# Lecture Notes: Designing a Nanobody Against a DUF1801 Domain

The target is a DUF1801 domain-containing protein from Actinomycetes. The binder is a nanobody, and each chain is numbered sequentially from its first residue.

Target sequence: MAPQFATIDDYIASYPDDVQSILEEVRRTIRSAVPAPGETISYAMPTITLDGKPLVYFAAWKQHIGLYPIPRADEATERDLAPYRSTKDTVKLPFDKPIPYDLVKRLAELLVTKRAENAD

Starting binder: QVQLVESGGGLVQAGGSLRLSCAASGRDVDDYIFAWFRQAPGKEREFVAAVAGEVGANYADSVKGRFTISRDNAKNTVFLQMNSLKPEDTAVYYCAAISPDGFDGFDWKDGYWGQGTQVTVSS

Structure prediction before any mutation:
């Protein structure tokens, strides 16, 4: 039997209840920052789109939520991000600590701003 | 820093099955996306399937329902179960791994690739 996820709903439903709650809140938080957001699955990961193009990927791993890509932010935001930065543009949000949803929202806003700058 | 070794290719009759394996070694591979690509003679390399996280999978339309990708994180091995094989599935199959870094999506050319394993499906 092949596990295939066509939607973020199906992806989230495959996890235990506590991980589902985190994934739903991450999803909701990102969507709240994106104008007219879309959803898809790309490279086997939940993907929020803007104007039909991937904006941010998120996924549950064994011990954390991964967020990609998270480019360099301003200095204040980077200070807040420092505990969660992994390699390059990867942010890891461990399950064993409170998830910083306010920071997730700021990151989604950053991505929207960066998209607008690059469209010029 | 990541090495990928494919195995399990071969010659099989149409309607048959094969299981490809990709052994991954290296540090920090737990957060990589793994995928299978294939390249038939005279064609461009094409996506077959990807796996990320514990259970997520994604397939090309041409293989949905016939192929299953899976991952054994304890052994750092990715599998491609190929059932109901057709002559059109004849190709060199490549295992690939990429970190999800990058701003505008993933650039598979910057990922790690195996040497490839030949799959030939005879009619």
């Amino acid at each position: 039997m092949a596990p295939q996820f066509a939607t973020i709903d199906d992806y989230i439903a495959s996890y235990p209840d506590d991980v589902q709650s985190i994934l739903e809140e991450v999803r909701r938080t990102i969507r709240s920052a994106v104008p007219a957001p879309g959803e898809t699955i790309s490279y086997a990961m939940p993907t929020i789109t803007l104007d039909g193009k991937p904006l941010v990927y998120f996924a549950a791993w064994k011990q954390h939520i991964g967020l990609y890509p998270i480019p360099r932010a301003d200095e204040a935001t980077e200070r807040d991000l420092a505990p969660y930065r992994s390699t390059k543009d990867t942010v890891k949000l461990p399950f064993d600590k409170p998830i910083p949803y306010d920071l997730v929202k700021r990151l989604a806003e950053l991505l929207v701003t960066k998209r607008a700058e690059n469209a010029d | 820093q990541v090495q990928l070794v494919e195995s399990g290719g071969g010659l099989v009759q149409a309607g048959g099955s094969l299981r490809l394996s990709c052994a991954a070694s290296g540090r920090d591979v737990d957060d990589y996306i793994f995928a299978w690509f294939r390249q038939a003679p005279g064609k461009e390399r094409e996506f077959v399937a990807a796996v990320a996280g514990e259970v997520g999978a994604n397939y090309a339309d041409s293989v949905k329902g016939r192929f299953t990708i899976s991952r054994d994180n304890a052994k750092n091995t990715v599998f491609l179960q190929m059932n109901s094989l057709k002559p059109e599935d004849t190709a060199v199959y490549y295992c690939a791994a990429i970190s999800p870094d990058g701003f505008d999506g993933f650039d598979w050319k910057d990922g790690y690739w195996g040497q490839g394993t030949q799959v030939t499906v005879s009619s």

Every structure and every verdict on binding below was computed from predicted models; nothing was measured in a laboratory.

## Round 1: E54K/V55Y

Both positions sit in CDR2, where E54 and V55 each lay against the target's Y15. The swaps put a lysine at 54 and a tyrosine at 55.

For E54K/V55Y, the model expected binding to rise, and the double swap became the working design. Y55 now covered the target's S14 and Y15, while K54 only grazed Y15. The binder's D31, I33 and A52 all reached the target's W61, though D31 gave up its salt bridge with K92. A likely reason is that tyrosine offers a larger, aromatic surface to Y15 than valine does, but the two swaps were not separated.

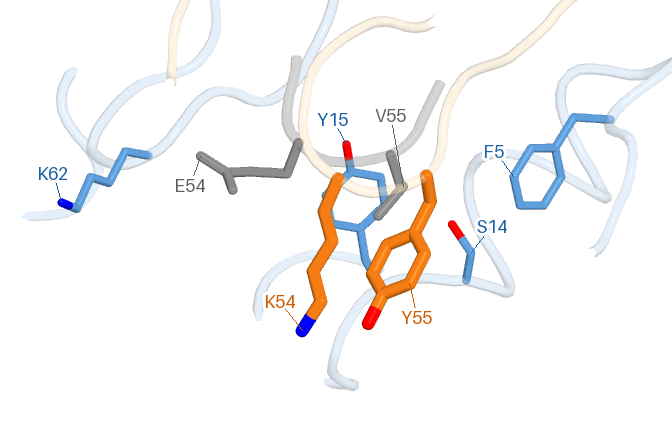
Close-up of E54K and V55Y, with the old side chains in gray, the new ones in orange and the target's F5, S14, Y15 and K62 in blue. In every panel, a dashed line is a polar contact in that particular model; only those that persist from model to model count as bonds in the text.

## Round 2: I33T/D104S

I33, in CDR1, rested against the target's M45 and W61. D104, in CDR3, had no lasting contact with the target. The swaps made them threonine and serine.

Given I33T/D104S, the variant was expected to fall far short of the working design, which stayed in place. The model could not settle on a reliable placement for the variant, so its new contacts are unknown. Threonine is smaller and more polar than isoleucine, which probably suits the greasy M45 and W61 less well.

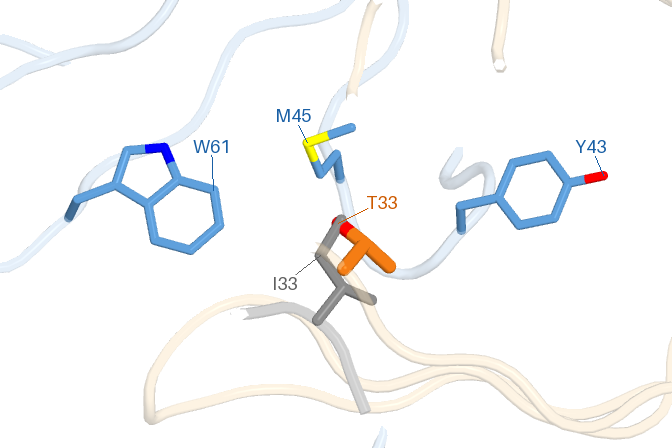
Close-up of I33T beside the target's Y43, M45 and W61.

## Round 3: G56L/D101L

G56, in CDR2, brushed the target's F5, Y11 and A44. D101, in CDR3, held a salt bridge with the target's K92. Both became leucine.

In the G56L/D101L variant, the predicted bond with the target was much weaker than in the working design, which was kept. Again there was no trustworthy pose to read. Leucine carries no charge, so the pairing with K92 could not survive at 101; that may explain part of the drop, with the share due to G56L unknown.

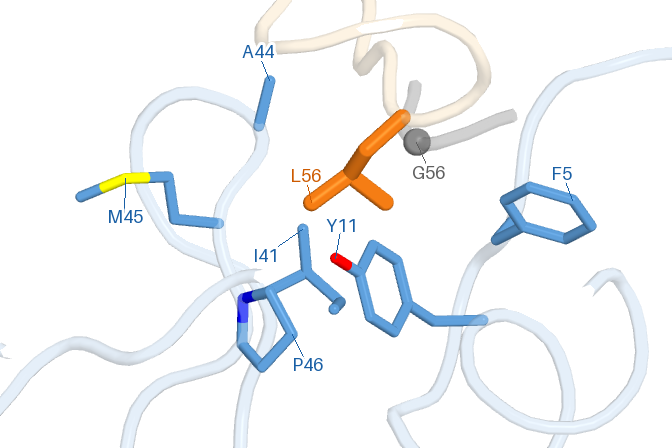
Close-up of G56L with the target's F5, Y11, I41, A44, M45 and P46.

## Round 4: Y55G/D104T

Y55, the tyrosine brought in by the first round, lay over the target's S14 and Y15. D104 still made no steady contact. The swaps were to glycine and threonine.

For Y55G/D104T, the model expected binding to fall, so the working design did not change. The variant's placement was too uncertain to list contacts. Glycine has no side chain with which to cover S14 and Y15, which is the plainest candidate for the loss.

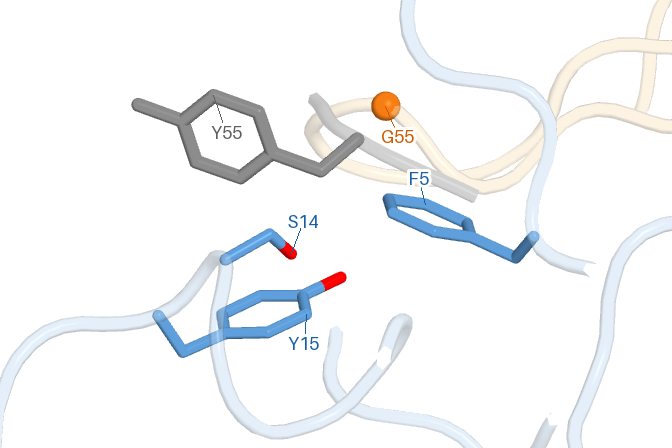
Close-up of Y55G with the target's F5, S14 and Y15.

## Round 5: D31E/G56A

D31, in CDR1, lay against the target's W61 and hydrogen-bonded to the backbone of K62. G56 brushed F5, Y11 and A44. D31E kept the negative charge on a longer side chain; G56A added a single methyl group.

Given D31E/G56A, the variant was expected to fall well short of the working design, and neither swap was carried forward. No dependable pose came back. Charge alone cannot account for this, since glutamate keeps it, and the round does not show which swap did the harm.

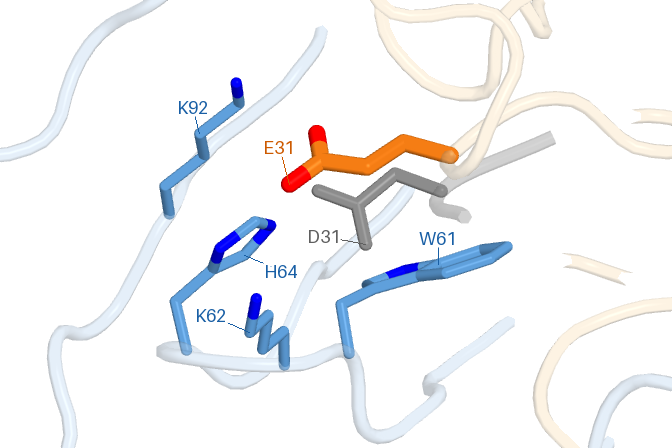
Close-up of D31E with the target's W61, K62, H64 and K92.

## Round 6: D30E/G105A

D30, in CDR1, formed a salt bridge with the target's K62. G105, in CDR3, had no steady contact.

In the D30E/G105A variant, the bond with the target was predicted to be weaker than in the working design, which stood. E30 lost its hold on K62. A105 rested on Y57 and its backbone hydrogen-bonded to Y43, but F106 moved off Y43 and M45 and onto P54. Losing a charge pair and the cover over Y43 and M45 probably outweighed the gains.

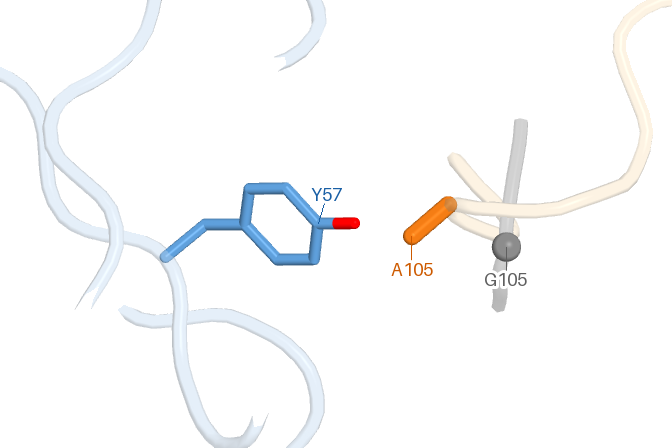
Close-up of G105A with the target's Y57.

## Round 7: G102A/F106P

Both residues are in CDR3. The backbone of G102 hydrogen-bonded to the target's T90, and F106 lay against Y43 and M45.

For G102A/F106P, the model expected binding to hold, at about the same level, and the working design was retained. A102 only skimmed T87 and T90, and P106 only skimmed Y43 and Y57. In exchange, the binder's F47 settled on Y43, and A57 formed backbone-to-backbone hydrogen bonds with P3 and F5. These new contacts may have offset the old ones.

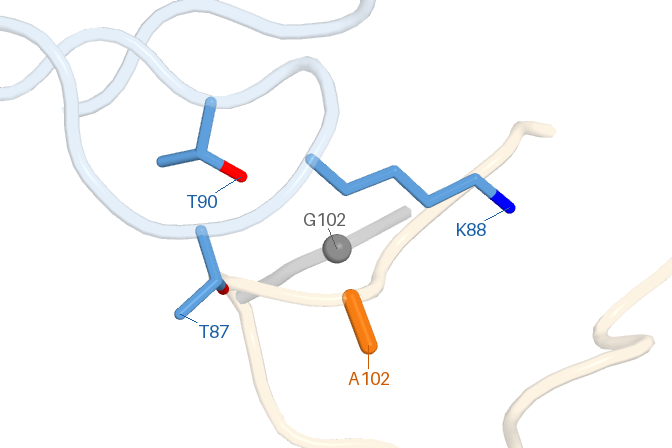
Close-up of G102A with the target's T87, K88 and T90.

## Round 8: Y32S/D104Y

Y32, in CDR1, grazed the target's W61, and D104 touched nothing steadily. The swaps gave a serine and a tyrosine.

Given Y32S/D104Y, the variant was expected to fall short of the working design, which remained. S32 still grazed W61, and Y104 now brushed P69 and D89. Elsewhere, A52 lost W61 and the backbone of G102 lost its hydrogen bond to T90. Light new touches probably did not repay those losses.

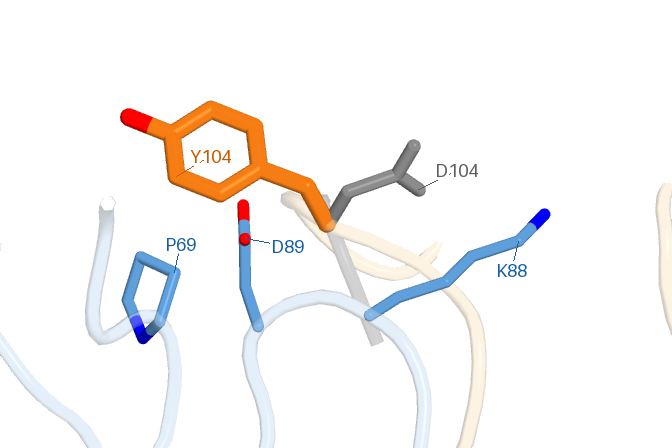
Close-up of D104Y with the target's P69, K88 and D89.

## Round 9: V51W/Y55I/F106I

V51, in CDR2, barely met the target's A44. Y55 covered S14 and Y15, and F106 covered Y43 and M45. The swaps enlarged position 51 and replaced two aromatic rings with isoleucine.

In the V51W/Y55I/F106I variant, the bond with the target was predicted to be weaker than in the working design, so nothing was carried forward. The model gave no firm placement. Isoleucine is greasy but not aromatic, so it may be a poorer partner for Y15 and Y43; the bulk of W51 could equally be to blame.

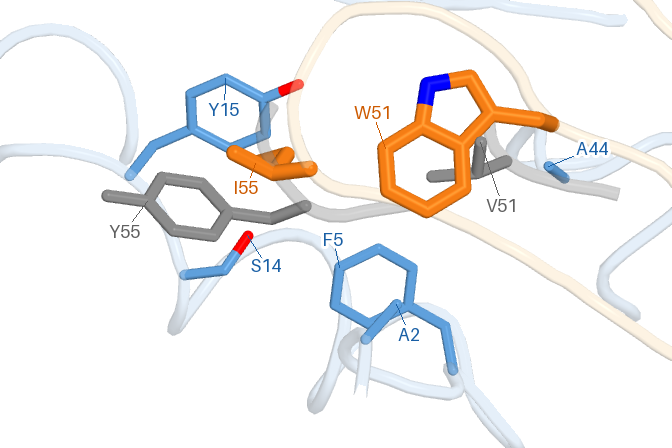
Close-up of V51W and Y55I with the target's A2, F5, S14, Y15 and A44.

## Round 10: S99D/D104F

Both positions are in CDR3, and neither S99 nor D104 had a steady contact with the target. The swaps added an acid at 99 and replaced one with phenylalanine at 104.

For S99D/D104F, the model expected binding to rise, and the pair entered the working design. Neither new side chain made a steady contact. Instead the whole pose shifted: D31 regained its salt bridge with K92 and hydrogen-bonded to H64, and I98 met Y43. I33 and A52 left W61, and N58 lost a hydrogen bond to the backbone of A44. The contacts do not show how the swaps caused the shift.

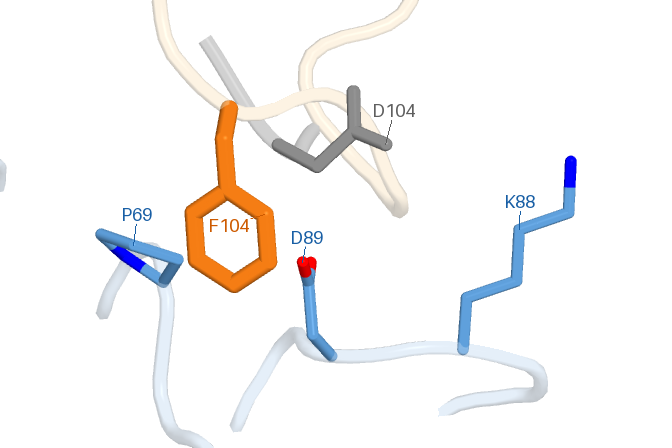
Close-up of D104F with the target's P69, K88 and D89.

## Round 11: Y32I/A52M

Y32 grazed the target's W61, and A52, in CDR2, sat against A44. Both swaps were to greasy side chains, a much longer one at 52.

Given Y32I/A52M, the variant was expected to fall far short of the working design, which was left alone. M52 touched more of the target than A52 had, reaching Y11, M45, A59 and W61. But the pose moved, and D31 lost H64, I33 lost Y43 and Y55 lost S14. The larger side chain may have displaced its neighbours, a reminder that more contact at one position can cost others.

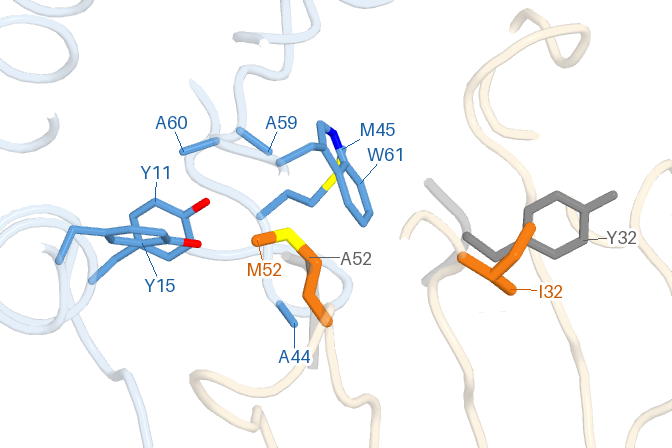
Close-up of Y32I and A52M with the target's Y11, Y15, A44, M45, A59, A60 and W61.

## Round 12: Y32P/D101N

Y32 grazed W61. D101 was much busier, hydrogen-bonding to the target's S86 and T90 and to the backbones of K88, D89 and T90, despite lying near the like-charged D89.

In the Y32P/D101N variant, the predicted bond with the target was much weaker than in the working design, which stayed. N101 kept contact with T90, and its backbone hydrogen-bonded to T87 and T90. The pose shifted, and D31 lost both H64 and K92. Asparagine is close in size to aspartate but uncharged, so the missing charge may matter, though Y32P is also a suspect.

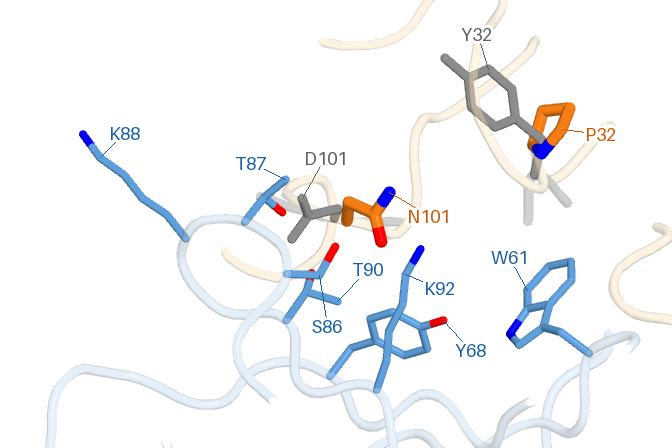
Close-up of Y32P and D101N with the target's W61, Y68, S86, T87, K88, T90 and K92.

## Round 13: G53Y/G105Q

G53, in CDR2, brushed the target's Y15, A60 and W61. G105 had no steady contact.

For G53Y/G105Q, the model expected binding to hold, roughly level, and the working design was not replaced. Y53 lay against W61 and K62, and its backbone hydrogen-bonded to Y15. D101 gained a salt bridge with K92, while D31 lost H64 and I98 lost Y43. Gains and losses seem to have balanced.

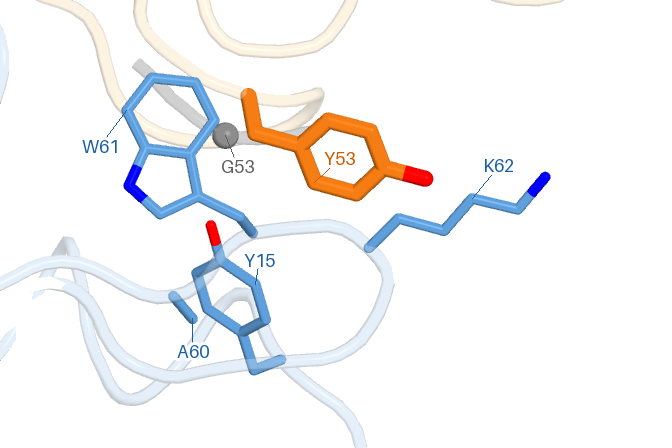
Close-up of G53Y with the target's Y15, A60, W61 and K62.

## Round 14: D30M/Y55H/I98L

D30 now only grazed W61. Y55 covered S14, Y15 and P16, and I98, in CDR3, lay against Y43.

Given D30M/Y55H/I98L, the variant was expected to fall far short of the working design, which was kept. L98 still met Y43, and H55 still met S14 and Y15, adding a hydrogen bond to the backbone of S14. The pose shifted, however, and D31 lost W61, H64 and K92. Losing that acid's partners is a plausible cause, but no single swap can be blamed.

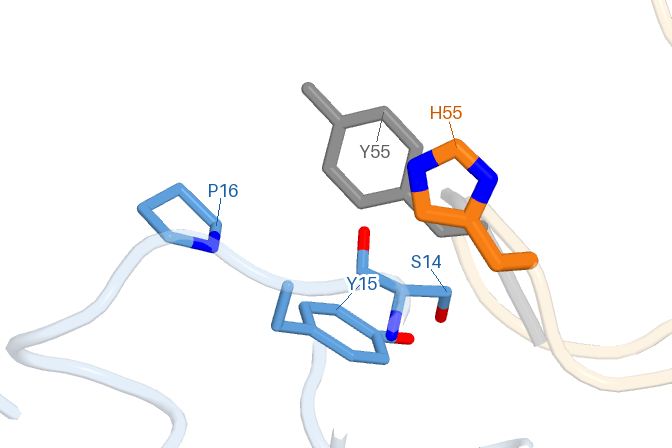
Close-up of Y55H with the target's S14, Y15 and P16.

## Round 15: G53V/D101N

G53 brushed Y15, A60 and W61, and D101 held its network around S86, K88, D89 and T90. The swaps were to valine and asparagine.

In the G53V/D101N variant, the predicted bond with the target was much weaker than in the working design, which carried on. No pose was reliable enough to interpret. The loss of negative charge at 101 is again a reasonable suspect, though G53V was present too.

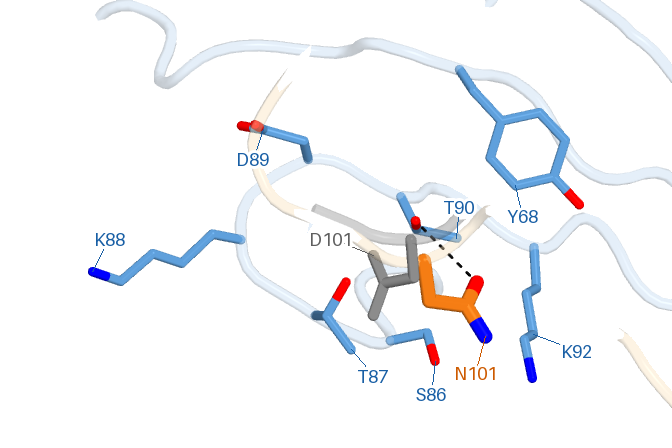
Close-up of D101N with the target's Y68, S86, T87, K88, D89, T90 and K92.

## Round 16: G102D/F106P

Both residues used their backbones: G102 hydrogen-bonded to the target's D89, and F106 to its Y43. The swaps were to aspartate and proline.

For G102D/F106P, the model expected binding to fall sharply, and the working design was unchanged. The variant had no well-defined pose. An added acid beside the target's D89 would bring like charges together, which may have hurt.

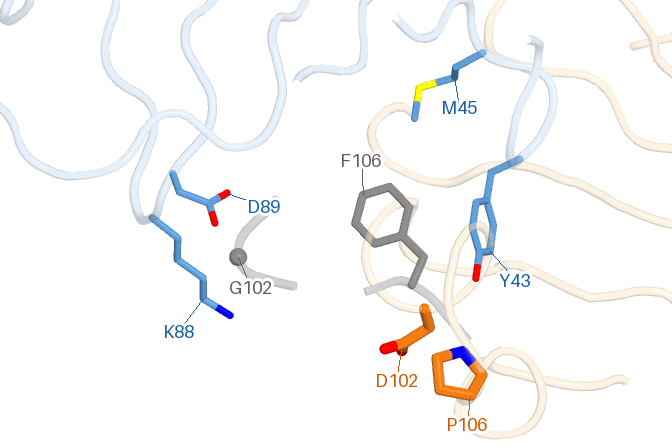
G102D and F106P laid onto the earlier design's pose, with the target's Y43, M45, K88 and D89.

## Round 17: V29L/D31E/A57V

V29, in CDR1, had no steady contact. D31 lay against W61, hydrogen-bonded to H64 and bridged K92. A57, in CDR2, grazed A6. All three swaps lengthened or enlarged a side chain while keeping its character.

Given V29L/D31E/A57V, the variant was expected to surpass the working design by a wide margin, and it took that place. E31 kept all three of its partners, and V57 skimmed I41 and A44. N58 hydrogen-bonded to the backbone of A44, G102 and D89 paired backbone to backbone, and F103 met K88. D101 and F106 each lost one hydrogen bond. The retained acid fits K92, but the contacts do not divide the gain among the three swaps.

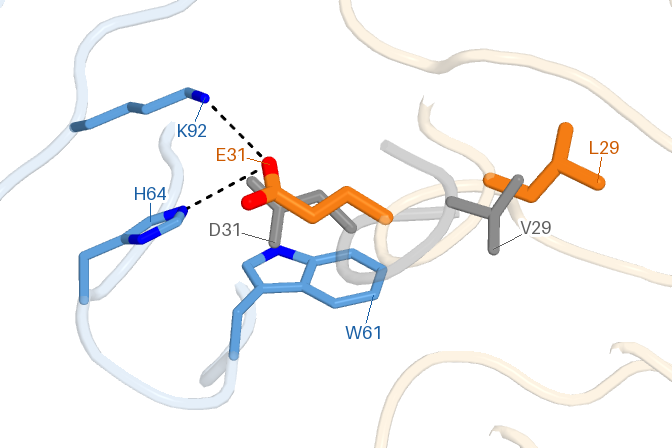
Close-up of V29L and D31E with the target's W61, H64 and K92.

## The Final Design

The best design overall was this last variant, predicted to bind far better than the start. It carries V29L, D31E, E54K, V55Y, A57V, S99D and D104F.

Final binder: QVQLVESGGGLVQAGGSLRLSCAASGRDLDEYIFAWFRQAPGKEREFVAAVAGKYGVNYADSVKGRFTISRDNAKNTVFLQMNSLKPEDTAVYYCAAIDPDGFFGFDWKDGYWGQGTQVTVSS

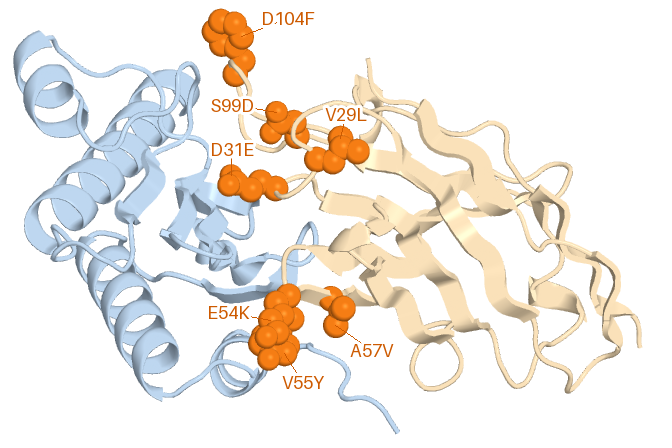
The whole final complex, with the target in pale blue, the binder in pale orange and the side chains that differ from the start as orange spheres.

## What This Target Wants From a Binder

The predictions favor an acid at 31, facing W61, H64 and K92. Glutamate served well in the final design, yet D31E had failed beside G56A in an earlier one, so its value depends on context. They also favor aspartate at 101, near S86, K88 and T90: leucine and asparagine both came with large losses, though always alongside another swap.

Position 55 favors tyrosine over S14 and Y15; glycine, isoleucine and histidine all appeared in weaker variants. Position 33 favors a greasy side chain against Y43 and M45, and position 52 a small one. Phenylalanine at 106 covers Y43, M45, Y57 and Y68, but the case for it is softer, since proline held level once.

Things to avoid are an extra acid at 102 near D89, bulk at 52, and changes at G56, which accompanied large losses twice. Each of these warnings comes from combined swaps, so each deserves a test on its own.